Side-chain substitutions in a nanobody designed against a transposase-like protein

The target was a transposase-like protein from Lactobacillales, or possibly one domain of it.

Target sequence: MTMQKHSSELNYARSSVYSLRYHLILVTKYRRDVLIGDIKTELEELLKSMTEQFSGKIIEINIMPDHVHMLIDASPKHSISSMMKGYKGVSARMLFMHHPEIKEKLCGGHLWQPSYFACTVSERSEDMIREYIIKQKKSKGKI

Starting nanobody, numbered sequentially rather than by an antibody scheme: DVQLQASGGGSVQAGGSLRLSCVASQNGVLKFNAGWYRQVPGSQRERVALIRYTSTSYAGSVEGRFTISRDNAKNSIYLQMNNLKPEDSAVYYCRAEFWGEYWGQGTQVTVSS

In silico complex, binder last:
Amino acid sequence: MTMQKHSSELNYARSSVYSLRYHLILVTKYRRDVLIGDIKTELEELLKSMTEQFSGKIIEINIMPDHVHMLIDASPKHSISSMMKGYKGVSARMLFMHHPEIKEKLCGGHLWQPSYFACTVSERSEDMIREYIIKQKKSKGKI
Amino acid sequence: DVQLQASGGGSVQAGGSLRLSCVASQNGVLKFNAGWYRQVPGSQRERVALIRYTSTSYAGSVEGRFTISRDNAKNSIYLQMNNLKPEDSAVYYCRAEFWGEYWGQGTQVTVSS
């Protein structure tokens, strides 16, 4: 059982310890302003539920009318590409079904741009990690 | 693996009531698009009631007698069936759509005169 801490959060599983945080951005097709009102409310719940099914948690989310900006705490069991495919596919299917007025702005049946942004987020800098690795080599290479 | 488990069927006299339950093995599965279907041997499975994120709908033959509901904390949906008629006799299945399509095993409802 793993307890997540705020500022240097680690996840503890039976055979692993990890901190996998991703900064993810989805943009609506043609940047249409459709993510408002009841659509926005359902989308937030969909994304939260999807993230939990991927064994992760949304840390922060901001849904603007034409894009979603989120920081997630992810599991190593699921790739970014599979999570993004799920986020896009499930949310589009449910939102078009429940809010058919979206089709007035998006008649082609696509809610999202095909592309996405994803970046890892860490408290540790690349330089800190490089220095640690270099120190391990020097310790073993003495002689 | 997502599994749905339906229960609460049984035998009842016409005019009686039953409450069906369906529980999902994972969170979120019943939250957005779920429902109840029924099937009489030799017939196609037919929609009885749907519950979406914020709305419900019913087949005309059950409207006013049946009520679908959801308890997200228990990962469950329910079908309250009142004023039951012999033609309501069937196997009742719960269904959900989320990542994929999921069906329960079914629960038998038998209404006698």
């Amino acid at each position: 059982m793993t307890m997540q801490k705020h500022s240097s959060e680690l996840n503890y599983a039976r055979s692993s310890v990890y901190s996998l945080r991703y900064h993810l951005i989805l943009v609506t097709k043609y940047r249409r302003d459709v993510l408002i009102g009841d659509i926005k409310t359902e989308l937030e719940e969909l994304l939260k539920s999807m993230t939990e099914q991927f064994s992760g948690k949304i840390i922060e989310i901001n849904i603007m009318p034409d894009h979603v900006h989120m920081l997630i705490d992810a599991s190593p069991k699921h790739s970014i590409s599979s999570m993004m495919k799920g986020y896009k596919g499930v949310s589009a299917r449910m939102l078009f079904m429940h809010h058919p007025e979206i089709k007035e702005k998006l008649c082609g049946g696509h809610l999202w741009q095909p592309s996405y942004f994803a970046c890892t987020v860490s408290e540790r800098s690349e330089d800190m990690i490089r220095e640690y690795i270099i120190k391990q080599k020097k310790s073993k290479g003495k002689i | 693996d997502v599994q749905l488990q339906a229960s609460g069927g049984g035998s009842v006299q016409a005019g009686g009531s039953l409450r069906l339950s369906c529980v999902a093995s994972q969170n979120g599965v019943l939250k957005f698009n779920a429902g109840w279907y029924r099937q009489v041997p030799g017939s196609q499975r037919e929609r009885v009631a749907l519950i979406r994120y914020t709305s419900t709908s019913y087949a005309g033959s059950v409207e006013g007698r049946f009520t679908i509901s959801r308890d997200n904390a228990k990962n469950s949906i329910y079908l309250q069936m009142n004023n039951l008629k012999p033609e309501d006799s069937a196997v009742y299945y719960c269904r959900a759509e989320f990542w994929g399509e999921y069906w329960g095993q079914g629960t038998q409802v038998t209404v006698s005169s």

All structures and binding outcomes were computed predictions, and none was measured.

The Phe32Tyr/Phe98Tyr mutant was predicted to bind far more weakly than the starting design, which was the initial baseline. Binder Phe32, in CDR1, had rested against target Glu42, Glu45, Leu46, Ser49 and Met94, while Phe98, in CDR3, had met Ser49, Met50, Gln53 and Val90. The added hydroxyls may have lacked room or partners, but the mutant could not be placed reliably, and the two effects were inseparable.

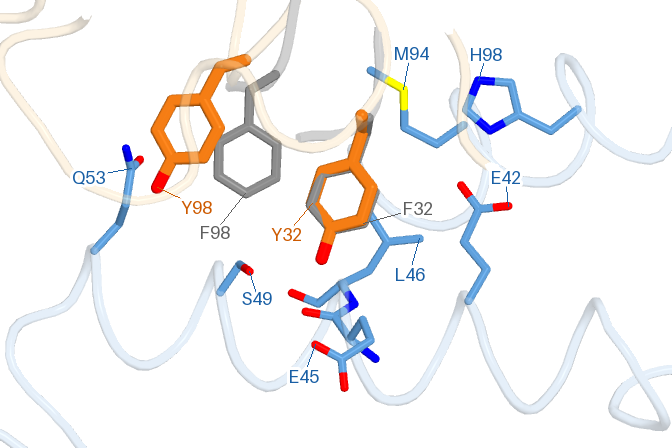
Phe32Tyr/Phe98Tyr overlaid on the baseline pose near target Leu46, Ser49 and Met94, with old side chains gray, new ones orange and target residues blue. Each close-up shows one of several predicted models, with close polar atoms joined by dashes; the text counts only contacts that most of the models share.

Introduced into the baseline, Asn27Lys/Phe32His produced a large loss in computed binding. Binder Asn27, in CDR1, had only grazed target Gln53, whereas Phe32 had been extensively engaged. No dependable complex emerged. A smaller, more polar ring beside target Leu46 and Met94 was the likelier cause, although the lysine may have contributed.

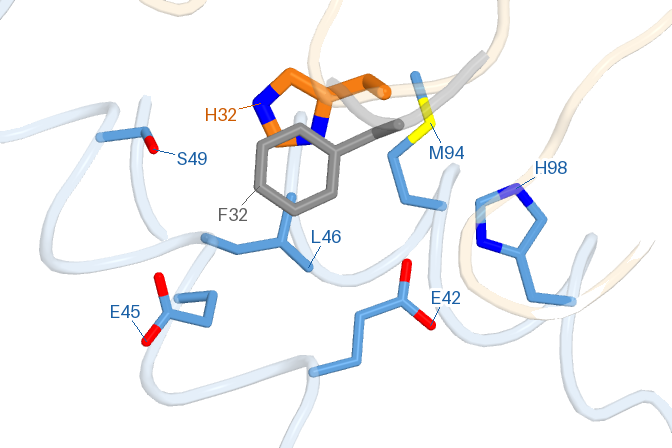
Phe32His overlaid on the baseline pose among target Glu42, Glu45, Leu46 and Met94.

Asn33Val was expected to weaken the complex greatly. Binder Asn33, in CDR1, had lain against target Met94 and Met97, neighbours that might seem to suit valine, yet the mutant found no credible binding mode. The old contacts did not explain this; asparagine's shape or polar amide may have supported the loop.

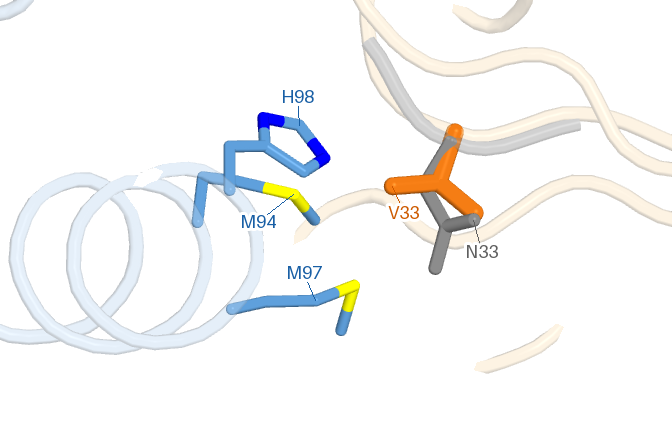
Asn33Val overlaid on the baseline pose beside target Met94, Met97 and His98.

For Phe32Tyr/Asn33Thr, the prediction was much weaker binding than the baseline. Both replaced residues had touched target Met94, and the mutant's position on the target was uncertain. Threonine is polar but branches close to the backbone like valine, and its effect could not be separated from that of the tyrosine.

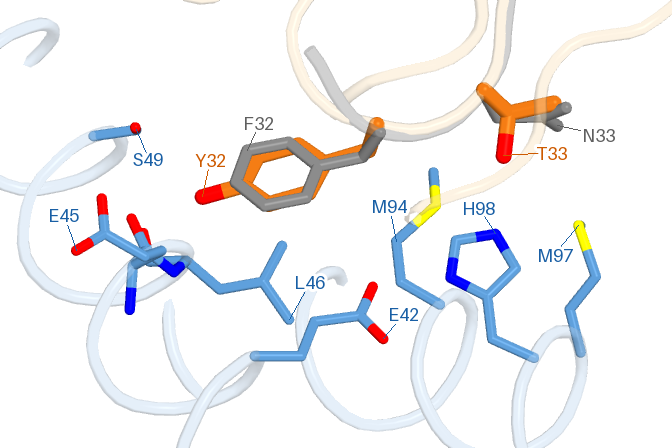
Phe32Tyr/Asn33Thr overlaid on the baseline pose near target Leu46, Met94 and Met97.

Phe98Gln on its own caused a steep fall in predicted binding and left no trustworthy model of the complex. The binder's ring had covered target Met50 and Val90. A flexible, polar amide presumably could not replace a broad hydrophobic surface there.

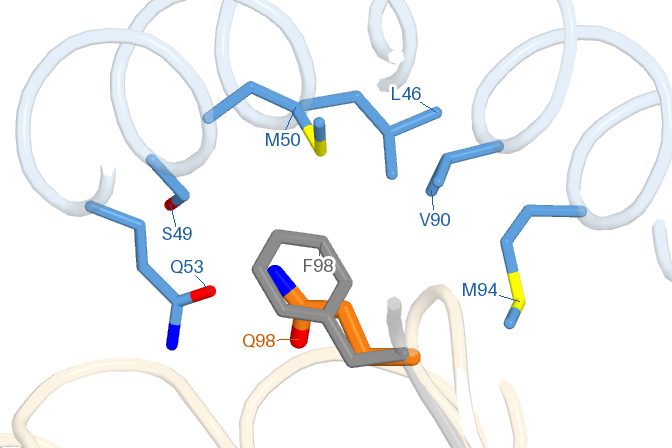
Phe98Gln overlaid on the baseline pose near target Ser49, Met50 and Val90.

Asn33Met was also expected to weaken the complex severely. Methionine might have extended the contact with target Met94 and Met97, but no reliable arrangement was found. Taken with the valine result, this suggested that hydrophobicity could not substitute for the binder's asparagine.

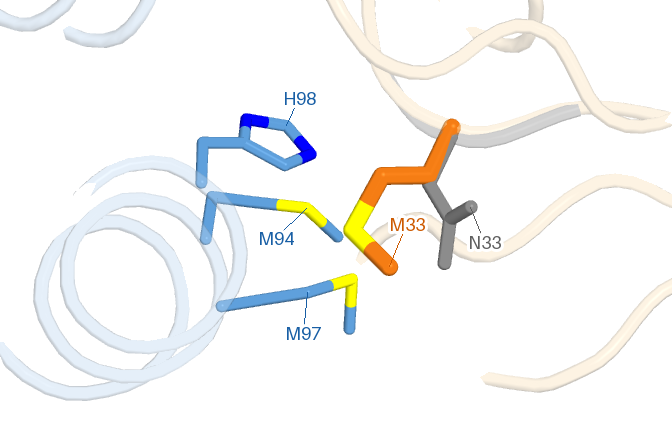
Asn33Met overlaid on the baseline pose beside target Met94, Met97 and His98.

The Asn33Tyr/Trp99Ile mutant was predicted to bind far less well than the baseline and could not be positioned with confidence. Binder Trp99, in CDR3, had lain over target Met50, Gly86 and Val90, with a backbone hydrogen bond to Arg93. Isoleucine offered less reach, but the bulky tyrosine at the sensitive position 33 could have accounted for the loss alone.

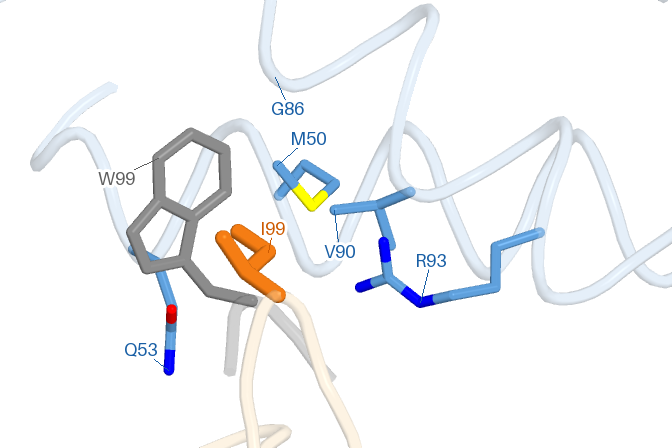
Trp99Ile overlaid on the baseline pose near target Met50, Gly86 and Val90.

Val29Ile/Thr54Arg produced a gain in computed binding and became the baseline. Binder position 29, in CDR1, merely brushed target Gln53 before and after. In CDR2, Thr54 had made no persistent contact, whereas the long, positive Arg54 formed a salt bridge with target Asp38. Binder Asn27 and Trp99 also gained hydrogen bonds to Gln53, while Phe98 lost contact with Ser49. The salt bridge was a plausible source of the gain, though neither mutation was tested alone.

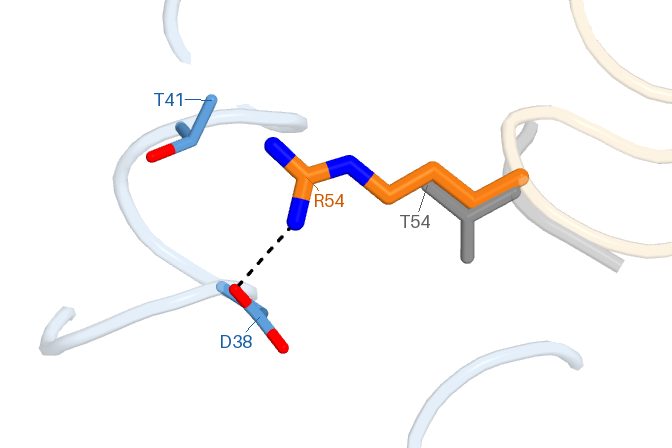
Thr54Arg with target Asp38 and Thr41.

Gly28Asn was expected to strengthen the complex, and it too was carried forward. The CDR1 glycine had made only glancing contact with target Ser49 and Gln53. Asparagine settled against Ser49 and hydrogen-bonded to both it and Glu52, and binder Lys31 gained its own bond to Ser49. An amide able to donate and accept hydrogen bonds apparently suited this polar patch, enough to outweigh the loss of bonds from binder Phe32 to target His98 and from Trp99 to Gln53.

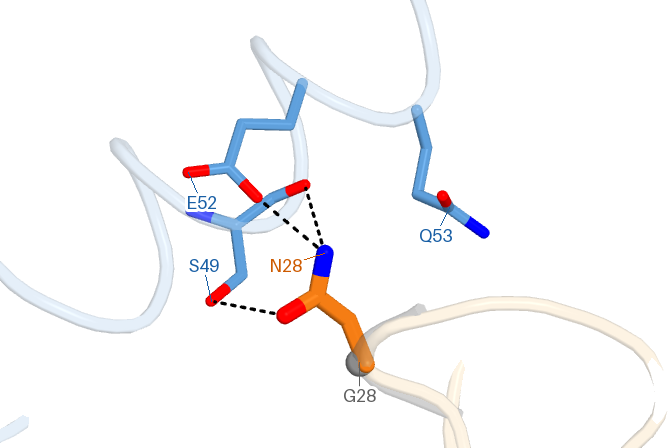
Gly28Asn with target Ser49, Glu52 and Gln53.

The Asn33Asp/Thr56Ile mutant was predicted to bind much more weakly than this baseline. Where binder Asn33 had rested on target Met94, aspartate only skimmed Met94, Met97 and His98. Position 56, in CDR2, had no lasting contact in either form. Target Glu45 lost its salt bridge to binder Lys31, and new bonds to it from Tyr53 and Arg54 evidently did not compensate.

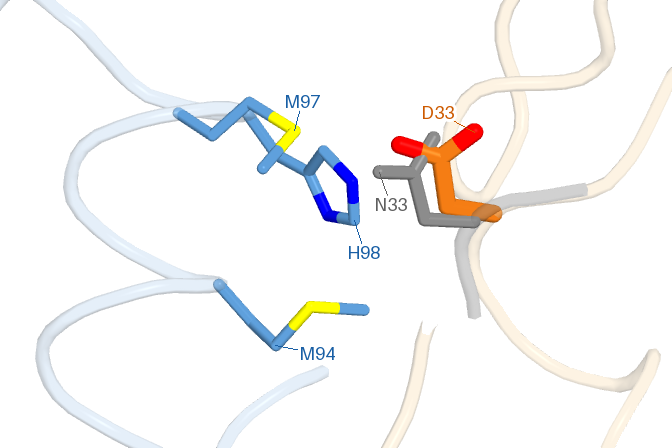
Asn33Asp from the double mutant, with target Met94, Met97 and His98.

Asn28His/Phe32Leu brought a large loss in modelled binding, with no dependable complex to inspect. It replaced both the amide bonded to target Ser49 and Glu52 and the ring lying along Glu42, Glu45, Leu46 and Ser49. Histidine may have mismatched the hydrogen-bond geometry, or leucine may have covered too little surface.

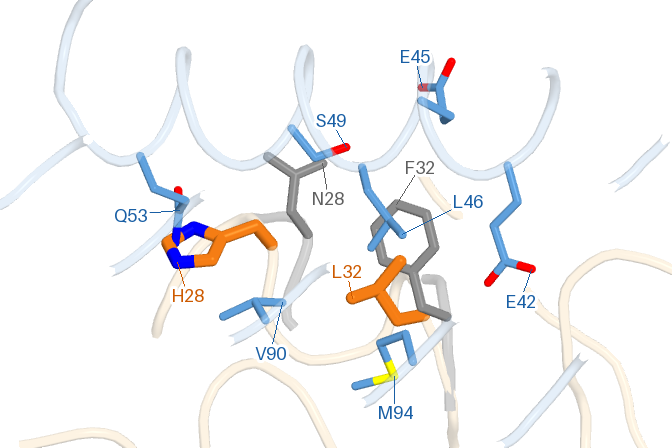
Asn28His/Phe32Leu overlaid on the baseline pose near target Glu45, Leu46 and Ser49.

Asn33Asp alone was expected to weaken the complex sharply, and its placement was unreliable. The earlier loss therefore did not require Thr56Ile. Aspartate nearly matches asparagine in shape, so its charge beside target Met94, or the missing amide donor, was probably responsible. Position 33 appeared to need both compact geometry and a neutral amide.

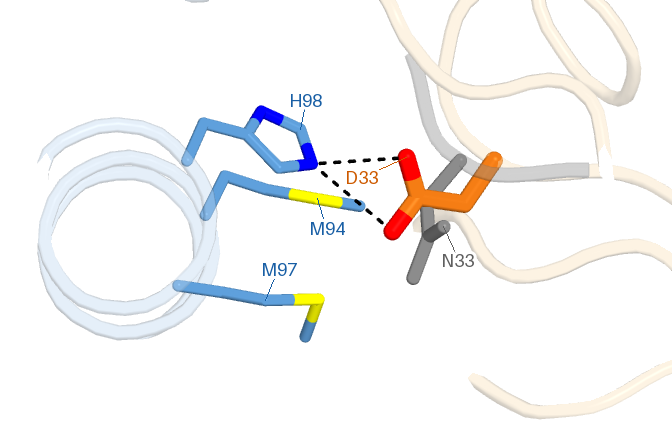
Asn33Asp as a single mutation, with target Met94, Met97 and His98.

The Tyr53Phe/Glu97Thr mutant was predicted to bind more strongly and became the baseline. In CDR2, Phe53 kept the tyrosine's contacts with target Thr41, Glu42 and Glu45. In CDR3, Glu97 had formed a salt bridge with target Arg93 and touched Met94, whereas Thr97 held Arg93 through a backbone hydrogen bond. Binder Phe98 gained contact with Leu46, while Trp99 and Asn27 lost backbone bonds to Arg93 and Gln53, respectively. The shorter threonine may have let CDR3 seat better, but the contacts did not clearly explain the gain or assign it to either mutation.

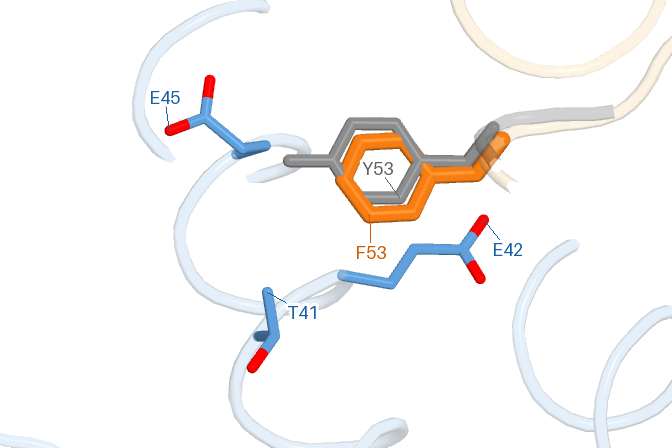
Tyr53Phe with target Thr41, Glu42 and Glu45.

Phe53Tyr/Ser55Arg produced essentially no net change in computed binding and was not retained. The restored tyrosine hydrogen-bonded to target Glu45 and touched His98 but left Thr41. In CDR2, Arg55 reached the backbone of target His98, where serine had had no stable partner. However, binder Arg54 switched from Asp38 to Glu45, and Lys31 lost its salt bridge there, so the gains and losses seemed to cancel.

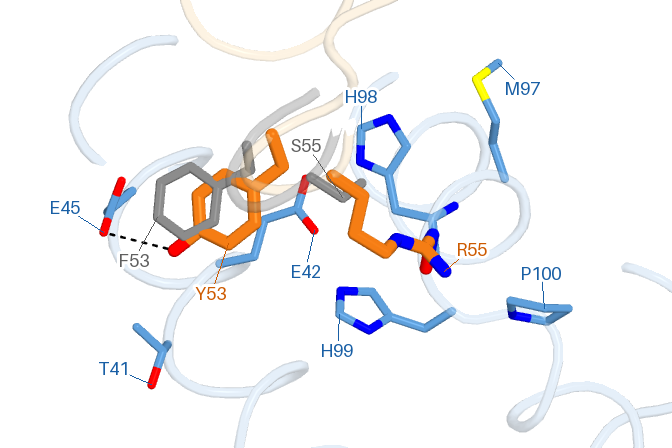
Phe53Tyr/Ser55Arg with target Thr41, Glu42, Glu45 and His98.

Phe53Tyr/Trp99Met was expected to leave the strength of the complex about the same, and the baseline stood. Binder Met99 preserved tryptophan's contacts with target Met50, Gln53, Phe54 and Val90, suggesting that a long hydrophobic chain could serve without a ring. Tyr53 remained against Glu42 and Glu45 but not Thr41. Binder Phe32 regained contact with Met94, while Thr97 lost its bond to Arg93.

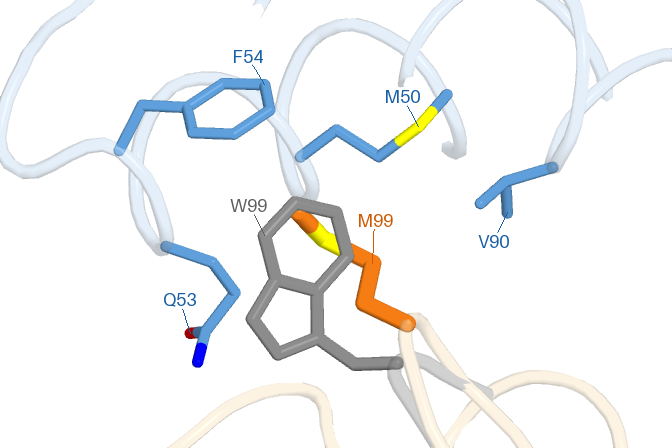
Trp99Met with target Met50, Gln53, Phe54 and Val90.

The Phe98Leu/Trp99Gly mutant was predicted to bind more weakly than the baseline. Binder Phe98 had covered target Leu46, Ser49, Met50 and Val90, but leucine met only Gln53. Gly99 gave up tryptophan's contacts and just grazed Val90 and Arg93. Hydrogen bonds from binder Gln26 to Gln53, and from Asn28 and Lys31 to Ser49, also disappeared, suggesting that CDR3 bulk had helped to position CDR1.

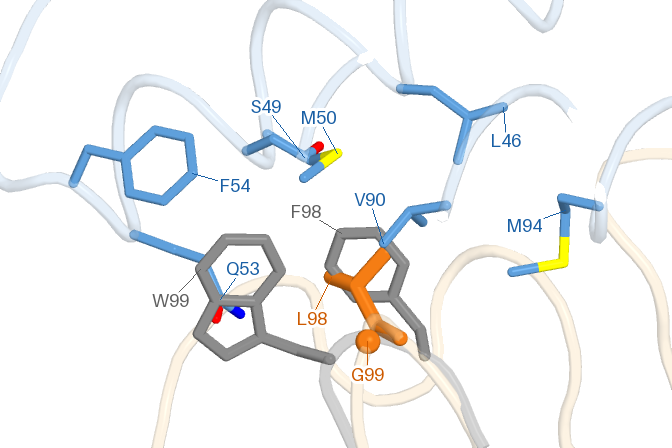
Phe98Leu/Trp99Gly with target Leu46, Met50, Phe54 and Val90.

The best design overall thus carried Gly28Asn/Val29Ile/Tyr53Phe/Thr54Arg/Glu97Thr. It had a confidently modelled interface and was predicted to bind far better than the starting nanobody.

Final sequence: DVQLQASGGGSVQAGGSLRLSCVASQNNILKFNAGWYRQVPGSQRERVALIRFRSTSYAGSVEGRFTISRDNAKNSIYLQMNNLKPEDSAVYYCRATFWGEYWGQGTQVTVSS

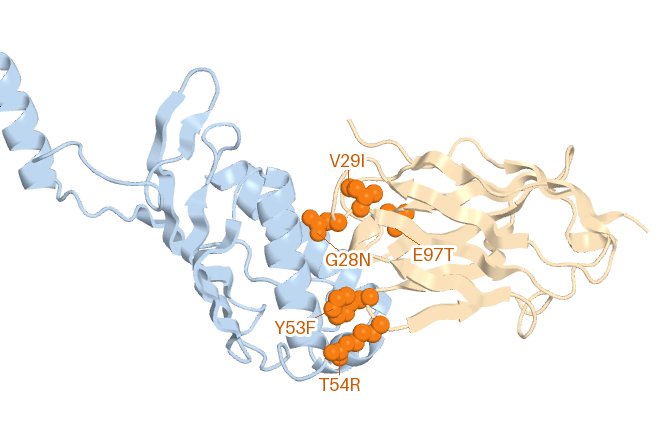
The final complex, with the target pale blue, the binder pale orange and side chains differing from the start as orange spheres.

On this helical face of the target, the predictions favored hydrophobic bulk over Leu46, Met50, Phe54 and Val90, supplied by binder Phe32, Phe98 and a large residue at 99, either tryptophan or apparently methionine. They also favored asparagine at 33 against target Met94 and an aromatic ring at 53 along Glu42 and Glu45. Around this core, the preferred design paired binder Asn28 with target Ser49 and Glu52, Gln26 with Gln53, Lys31 with Glu45, and Arg54 with Asp38. Arg52 lay against target Met97 and His98, and Thr97 showed that no salt bridge to Arg93 was required.

The predictions argued against replacing binder Asn33, making position 98 polar, or shrinking 98 and 99 together. Every mutant that altered Phe32 also fared badly, although each carried a second mutation. Added polar contacts appeared useful when they reached an underused partner, such as target Glu52 or Asp38, and offered no predicted advantage when they displaced existing salt bridges.